Changes at the interface of a 76-residue minibinder against an SgcJ/EcaC family oxidoreductase

The target is an SgcJ/EcaC family oxidoreductase from Alphaproteobacteria, and the chain used here may be only one domain of it. The binder covers a face built from two helical stretches, Q4 to E13 and G15 to A20, and a strand from A64 to D70. The helices offer a run of small alanines flanked by charged and polar residues (E5, K9, E13), while the strand offers its backbone as well as its side chains. All structures and binding effects described here are computed predictions; none has been measured.

Target sequence: MSAQEDIAKANAEFGAAFAAGNAEGVANCYTENGWFMVPGAPTLKGREAITAGFQGLMDSGITAAALKTDELEDLGDTAIETGEYILYAGDDIADQGRFMVNWKNIYGKWYLHRDIINSTVAAAE

Starting binder sequence: DYRKAFKKFAREELERVKEEFRREGIKVRDIRIEEKDDEIRVRIGDYLVIFFNYGKVMPVIIMHKNTEFVYAKPIQ

A model of the two together, with the target as the first chain:
Amino acid sequence: MSAQEDIAKANAEFGAAFAAGNAEGVANCYTENGWFMVPGAPTLKGREAITAGFQGLMDSGITAAALKTDELEDLGDTAIETGEYILYAGDDIADQGRFMVNWKNIYGKWYLHRDIINSTVAAAE
Amino acid sequence: DYRKAFKKFAREELERVKEEFRREGIKVRDIRIEEKDDEIRVRIGDYLVIFFNYGKVMPVIIMHKNTEFVYAKPIQ
């Protein structure tokens, strides 16, 4: 499916920006009005807030994200992705869990519009 | 120009992917490789592994049926 490969490439762009330490590049993968919802924190709304959120993760030692798409529902110019993530601190897994993303296609490019994650592994604190 | 580093990365990373496939019980056979300057596509049975040259960072997509796994590694 063309949306399936296109969204996989959008996720690759997200992962590449993250691995480069480019928090603004990560946030630019979201729509201008995008939301990033993480456990225990207020919703980050818009690219400026999302940039600050990813910069904070990078400053805390998170170096990369791996993303697995479990299901994609293609609804035309919007799509619903359910999947799983892993966050790395170097070679160590710092967190992992599930995500759901509402994607928007804007002029032929897919952007994360609403992104919610839920950790499935108790962190060793 | 990261094309030489990209080809080295892709070859080394493909071996890691093959080994992981073997550990998961996925047969590593019927391998077909399609190389372009900034993109290498490798078909292993029903799997498609795509390597991208983004310069200092190299994304990887592993696709199978309706699922995908995506990660990226910086080069050294």

In the starting model, the binder's last strand, T67 to A72, lies along the target strand, with backbone hydrogen bonds from E68 to T69 and from V70 to L67. The neighboring binder strand places V57, P59, I61 and M63 over the helices. This starting design is the first reference.

1. The first variant carries V70->G and A72->N, both on the last binder strand. V70 packs against the target's N11 and A12 and pairs with L67 through the backbone; A72 packs against A16. Together, the changes likely disfavor complex formation, strongly so in the prediction, and the reference stays. The model settles on no reliable arrangement, so there are no new contacts to read. Glycine has no side chain to fill the space valine occupied, and asparagine puts a polar group against an alanine; either could contribute.

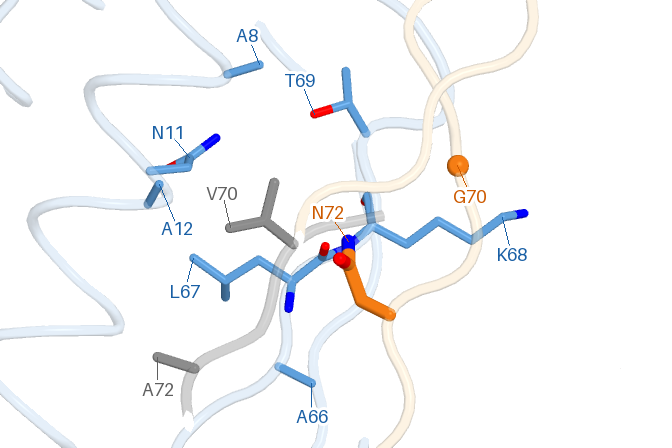
V70->G and A72->N laid onto the earlier design's pose, with the old side chains in gray, the new ones in orange and target residues, including N11, A12 and L67, in blue. Each close-up shows one of several predicted models, with close polar atoms joined by dashes; the text follows the consensus of the predictions, so the two can differ.

2. The next variant has a single change, K27->E, in a binder loop where the lysine has no steady contact with the target. The variant's predicted affinity probably sinks below that of the reference, which is kept. The glutamate touches nothing on the target either, though the binder's F69 no longer packs against L67. The contacts do not show how a distant loop residue would cause this.

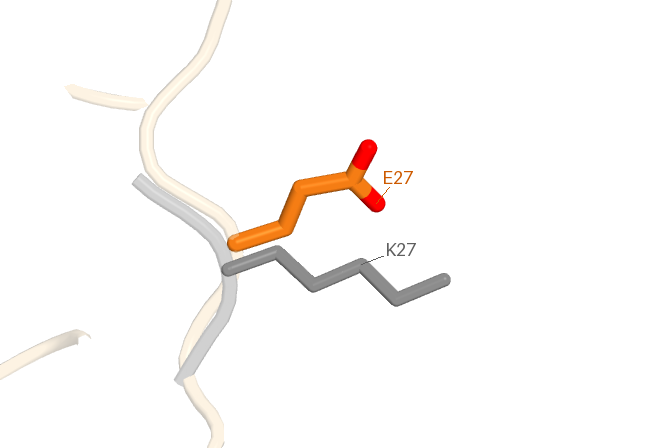
K27->E in its binder loop, with no target residue close enough to be drawn.

3. Here P59->V alters the strand over the helices, where the proline packs against the target's A12. Against the target, the variant is predicted to perform far worse than the reference, which does not change. No trustworthy pose emerges, and since valine is also nonpolar and of similar size, simple chemistry does not account for the drop.

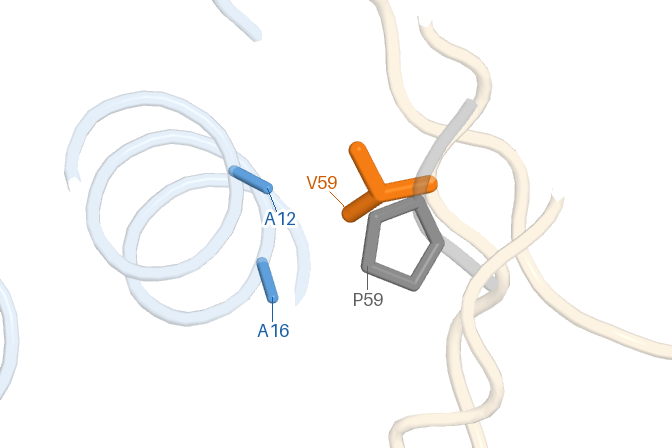
P59->V beside target residues A12 and A16.

4. I61->Y is next, on the same strand. The isoleucine packs against the target's A8, K9 and A12, near the middle of the helical surface. The status of this change is a predicted affinity greatly diminished versus the reference, which stands. The model again finds no dependable placement. Tyrosine is larger and carries a polar hydroxyl, so it may not fit a space that isoleucine fills.

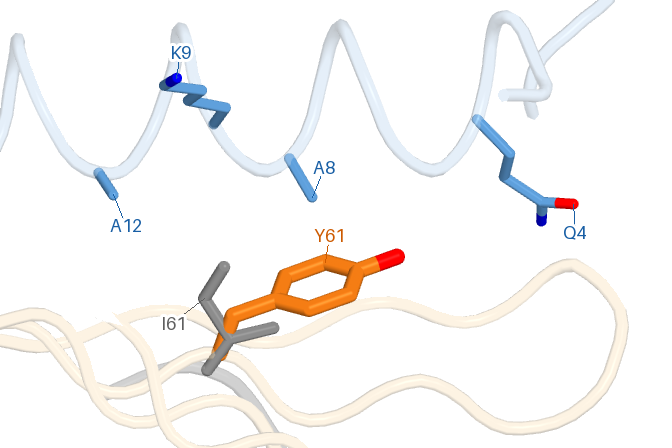
I61->Y beside target residues Q4, A8, K9 and A12.

5. This variant combines K27->E with E68->Q. K27 has no steady target contact; E68, on the last strand, hydrogen-bonds to the target's Q4 and T69, packs against Q4, A8 and T69, and pairs with T69 through the backbone. The pair likely favors complex formation, a plain predicted gain, and becomes the reference. Q68 keeps the packing and the backbone pairing, and its side chain now hydrogen-bonds to the backbone of Q4 as well as to Q4's side chain. K27->E alone was predicted to be worse, so the gain goes with E68->Q, at least when E27 is present. A neutral amide probably suits Q4, itself an amide, better than a charged acid does.

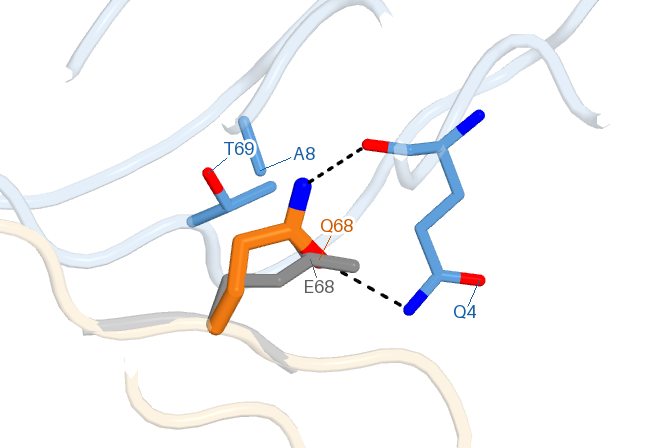
E68->Q beside target residues Q4, A8 and T69.

6. F69->L and Y71->R come together on the last strand. F69 packs against the target's A66, L67 and K68, and Y71 packs against A66. The variant's predicted affinity probably sinks far below that of the reference, which remains. L69 keeps only K68, while R71 still reaches A66. The binder's A72 loses A16, and new contacts elsewhere, including a salt bridge from the binder's E39 to the target's K9, do not compensate. Loss of aromatic surface over a largely nonpolar patch is a likely factor, but the two changes cannot be separated.

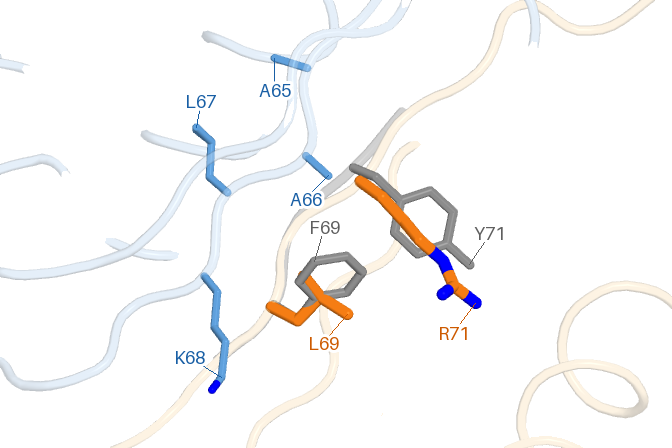
F69->L and Y71->R beside target residues A65, A66, L67 and K68.

7. R41->L replaces a binder arginine that forms a salt bridge with the target's E5. Against the target, this variant is predicted to perform far worse than the reference, so R41 is retained. L41 makes no steady contact, and the binder's A72 also loses its packing on A16. The simplest inference is that leucine cannot answer the negative charge of E5.

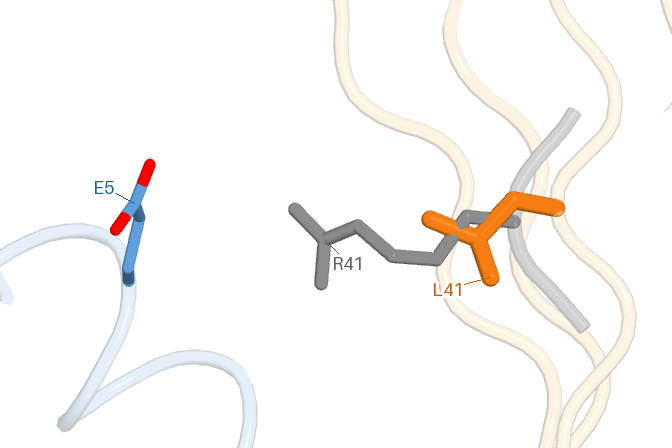
R41->L beside target residue E5.

8. Position 59 comes up again, now as P59->Y, with the proline still packed against the target's A12. The status is a predicted affinity far below the reference, and the proline stays. No reliable pose is found. Tyrosine's bulk may be hard to fit against the small alanines here, although valine's similar failure suggests that size is not the whole account.

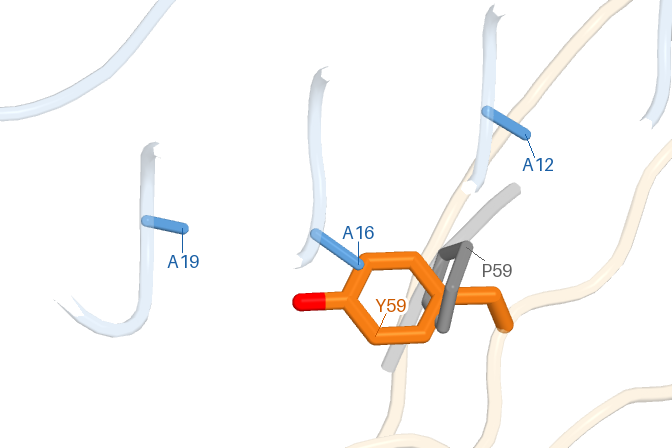
P59->Y beside target residues A12, A16 and A19.

9. K65->R changes a binder loop residue whose backbone, not its side chain, hydrogen-bonds to the target's Q4. The change likely disfavors complex formation, by a plain rather than large margin in the prediction, and is not carried forward. R65 keeps the same backbone hydrogen bond, and the positive charge is unchanged, so the contacts do not explain the loss.

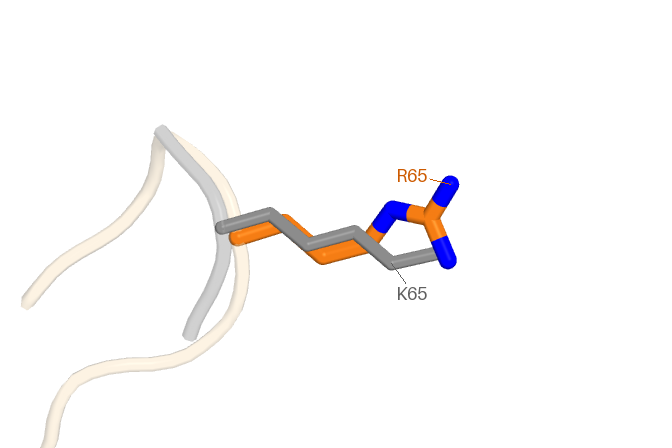
K65->R in its binder loop, with no target residue close enough to be drawn.

10. Three changes arrive together: V57->S, Q68->Y and F69->L. V57 packs against the target's A16, A19 and A20; Q68 holds Q4 by hydrogen bonds and packs against Q4, A8 and T69; F69 covers A66, L67 and K68. The variant's predicted affinity probably sinks far below that of the reference, which is unchanged. S57 swaps its packing for a hydrogen bond to the backbone of A16, L69 again keeps only K68, and Y68 hydrogen-bonds to N11, T69 and E81 but no longer to Q4. The shared theme may be lost nonpolar cover, though no single change can be blamed.

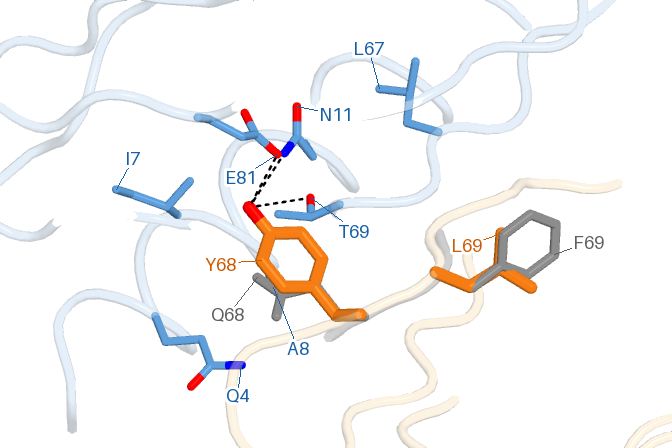
Q68->Y and F69->L beside target residues including Q4, A8, N11, T69 and E81.

11. This variant joins Y54->I, F69->R and V70->F. Y54 packs against the target's A16, F69 against A66, L67 and K68, and V70 against N11 and A12 while pairing with L67 through the backbone. Against the target, the trio is predicted to perform far worse than the reference, which stays in place. The model gives no reliable pose. An arginine at 69 would bring positive charge near the target's K68, a plausible but unisolated contributor.

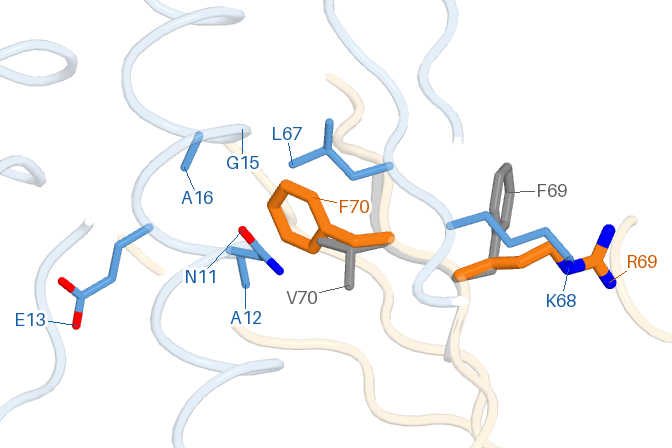
F69->R and V70->F laid onto the earlier design's pose, beside target residues including N11, A12, L67 and K68.

12. F52->Q is a single change on a middle binder strand, where the phenylalanine packs against the target's K9. The status is a predicted affinity improved over the reference, so Q52 is carried forward. Q52 makes only slight contact with K9 and A12, but the binder's E39 now forms a salt bridge with K9. A charged lysine may be better served by an acid than by an aromatic ring.

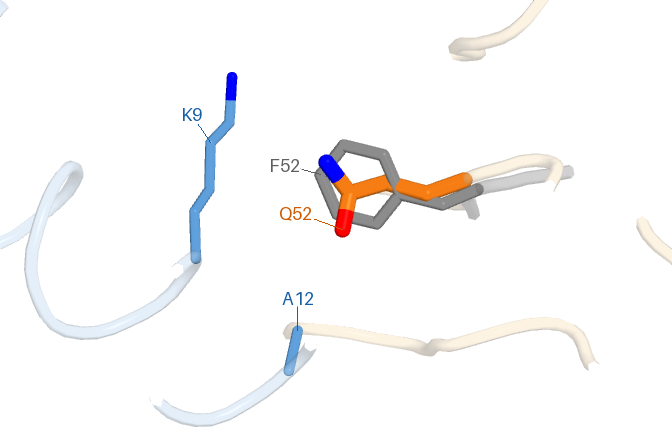
F52->Q beside target residues K9 and A12.

13. Q52->R and Q68->Y are made together. Q52 lightly touches the target's K9 and A12, and Q68 hydrogen-bonds to Q4, packs against Q4, A8 and T69, and pairs with T69 through the backbone. The combination likely disfavors complex formation, a plain predicted loss, and the reference holds. The binder sits differently: R52 grazes E13 and A16, while Y68 packs against A8, N11 and L67 and pairs with L67 instead of T69. Losing the amide's hold on Q4 may matter, but the shifted pose blurs any assignment.

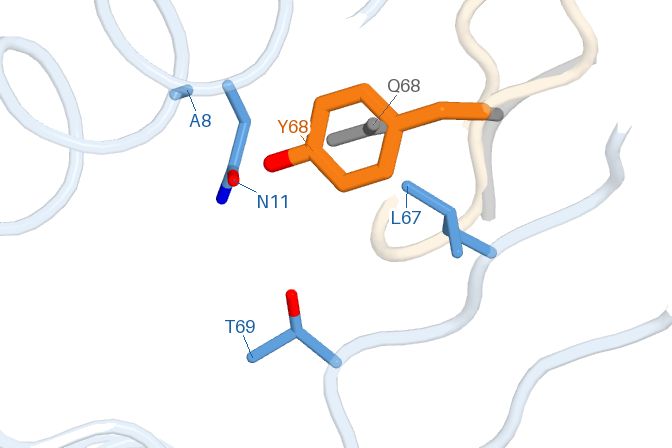
Q68->Y with the old binder laid onto the new pose, beside target residues A8, N11, L67 and T69.

14. The next set is Y47->R, P59->A and Q68->N. Y47 has no steady target contact, P59 packs against the target's A12, and Q68 holds Q4 as before. The variant's predicted affinity probably rises above that of the reference, and all three changes are carried forward. R47 still touches nothing steadily, and A59 keeps its packing on A12. N68 retains the packing and backbone pairing, and its side chain hydrogen-bonds to both the backbone and side chain of Q4. The binder's E39 also no longer sits close to the like-charged E5. Asparagine keeps the amide that seems to suit Q4, but the gain belongs to the set.

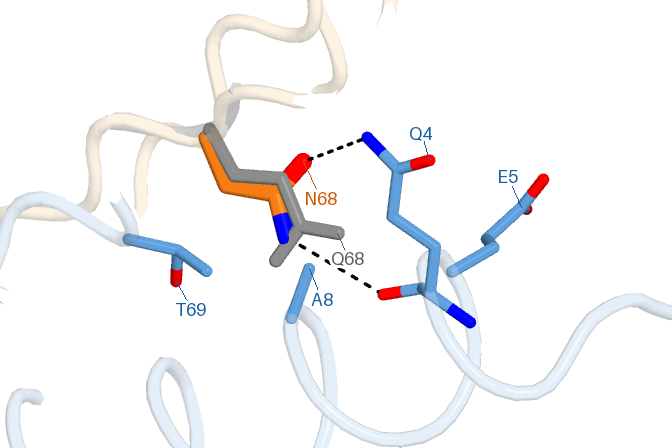
Q68->N beside target residues Q4, E5, A8 and T69.

15. K65->L, F69->Q and V70->A are combined. K65 gives a backbone hydrogen bond to the target's Q4, F69 packs against A66, L67 and K68, and V70 packs against N11 and A12 while pairing with L67. Against the target, this variant is predicted to perform far worse than the reference, which is retained. No dependable pose appears. Glutamine is more polar than phenylalanine and alanine smaller than valine, so reduced nonpolar contact is a reasonable, unproven explanation.

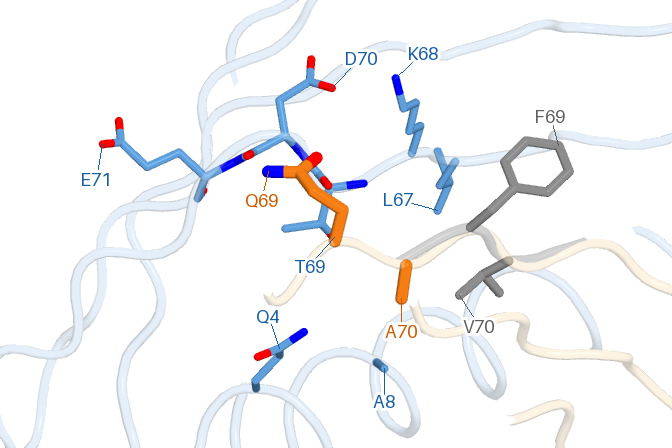
F69->Q and V70->A laid onto the earlier design's pose, beside target residues including Q4, A8, L67, K68 and T69.

16. M63->V, F69->Y and A72->D form the last variant. M63 packs against the target's Q4 and E5, F69 against A66, L67 and K68, and A72 against A16. The status is a predicted affinity greatly diminished versus the reference, which therefore stands. V63 only grazes Q4, and Y69 loses L67. D72 packs against G15 and A19 and hydrogen-bonds to the backbone of A16. The shorter valine and the added polarity may each cost something, but their shares are unknown.

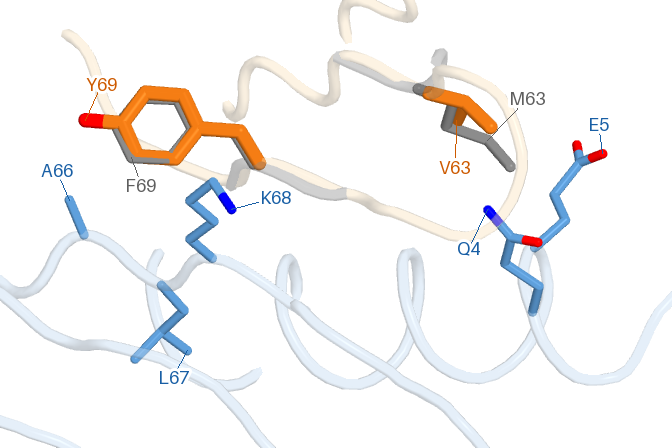
M63->V and F69->Y beside target residues Q4, E5, A66, L67 and K68.

The best design overall is therefore the one from variant 14, which carries K27->E, Y47->R, F52->Q, P59->A and E68->N relative to the start. It is predicted to bind far better than the starting design, with a confidently modeled interface.

Final binder sequence: DYRKAFKKFAREELERVKEEFRREGIEVRDIRIEEKDDEIRVRIGDRLVIFQNYGKVMAVIIMHKNTNFVYAKPIQ

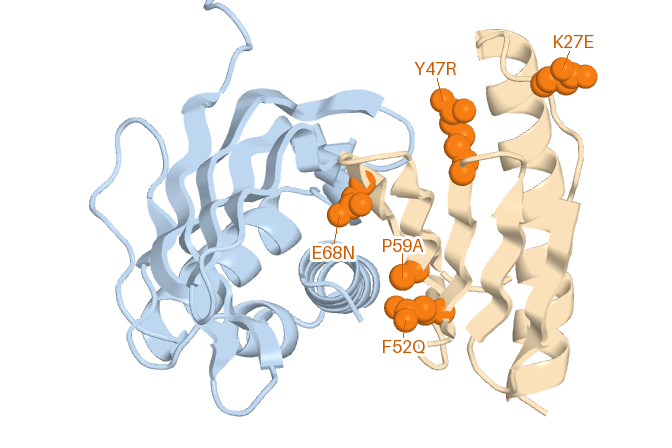
The whole final complex, with the target in pale blue, the binder in pale orange and the side chains that differ from the start as orange spheres.

The predictions favor a binder that meets this target with a nonpolar center and well-placed polar partners around it. Position 61 favors isoleucine over the alanines and K9; tyrosine fails there on its own. Position 41 favors arginine, opposite E5. Position 68 favors a small neutral amide holding Q4: glutamine has the clearest support, asparagine succeeds within a set, and tyrosine appears only in losing combinations. Position 52 favors glutamine over phenylalanine, perhaps because it leaves K9 to E39.

Position 59 is selective: valine and tyrosine fail alone, while alanine is accepted within a winning set. At position 65, the lysine is best left alone, since even arginine is predicted to cost affinity for reasons the contacts do not reveal. Keeping phenylalanine at 69, valine at 57 and 70, methionine at 63, tyrosine at 54 and 71, and alanine at 72 is also prudent. Every replacement tried at these positions falls in a losing combination, so their individual importance remains unsettled. What to avoid, then, is trimming or adding polarity to the nonpolar strand contacts, removing the charge that answers E5, and assuming that a new hydrogen bond will repay lost packing.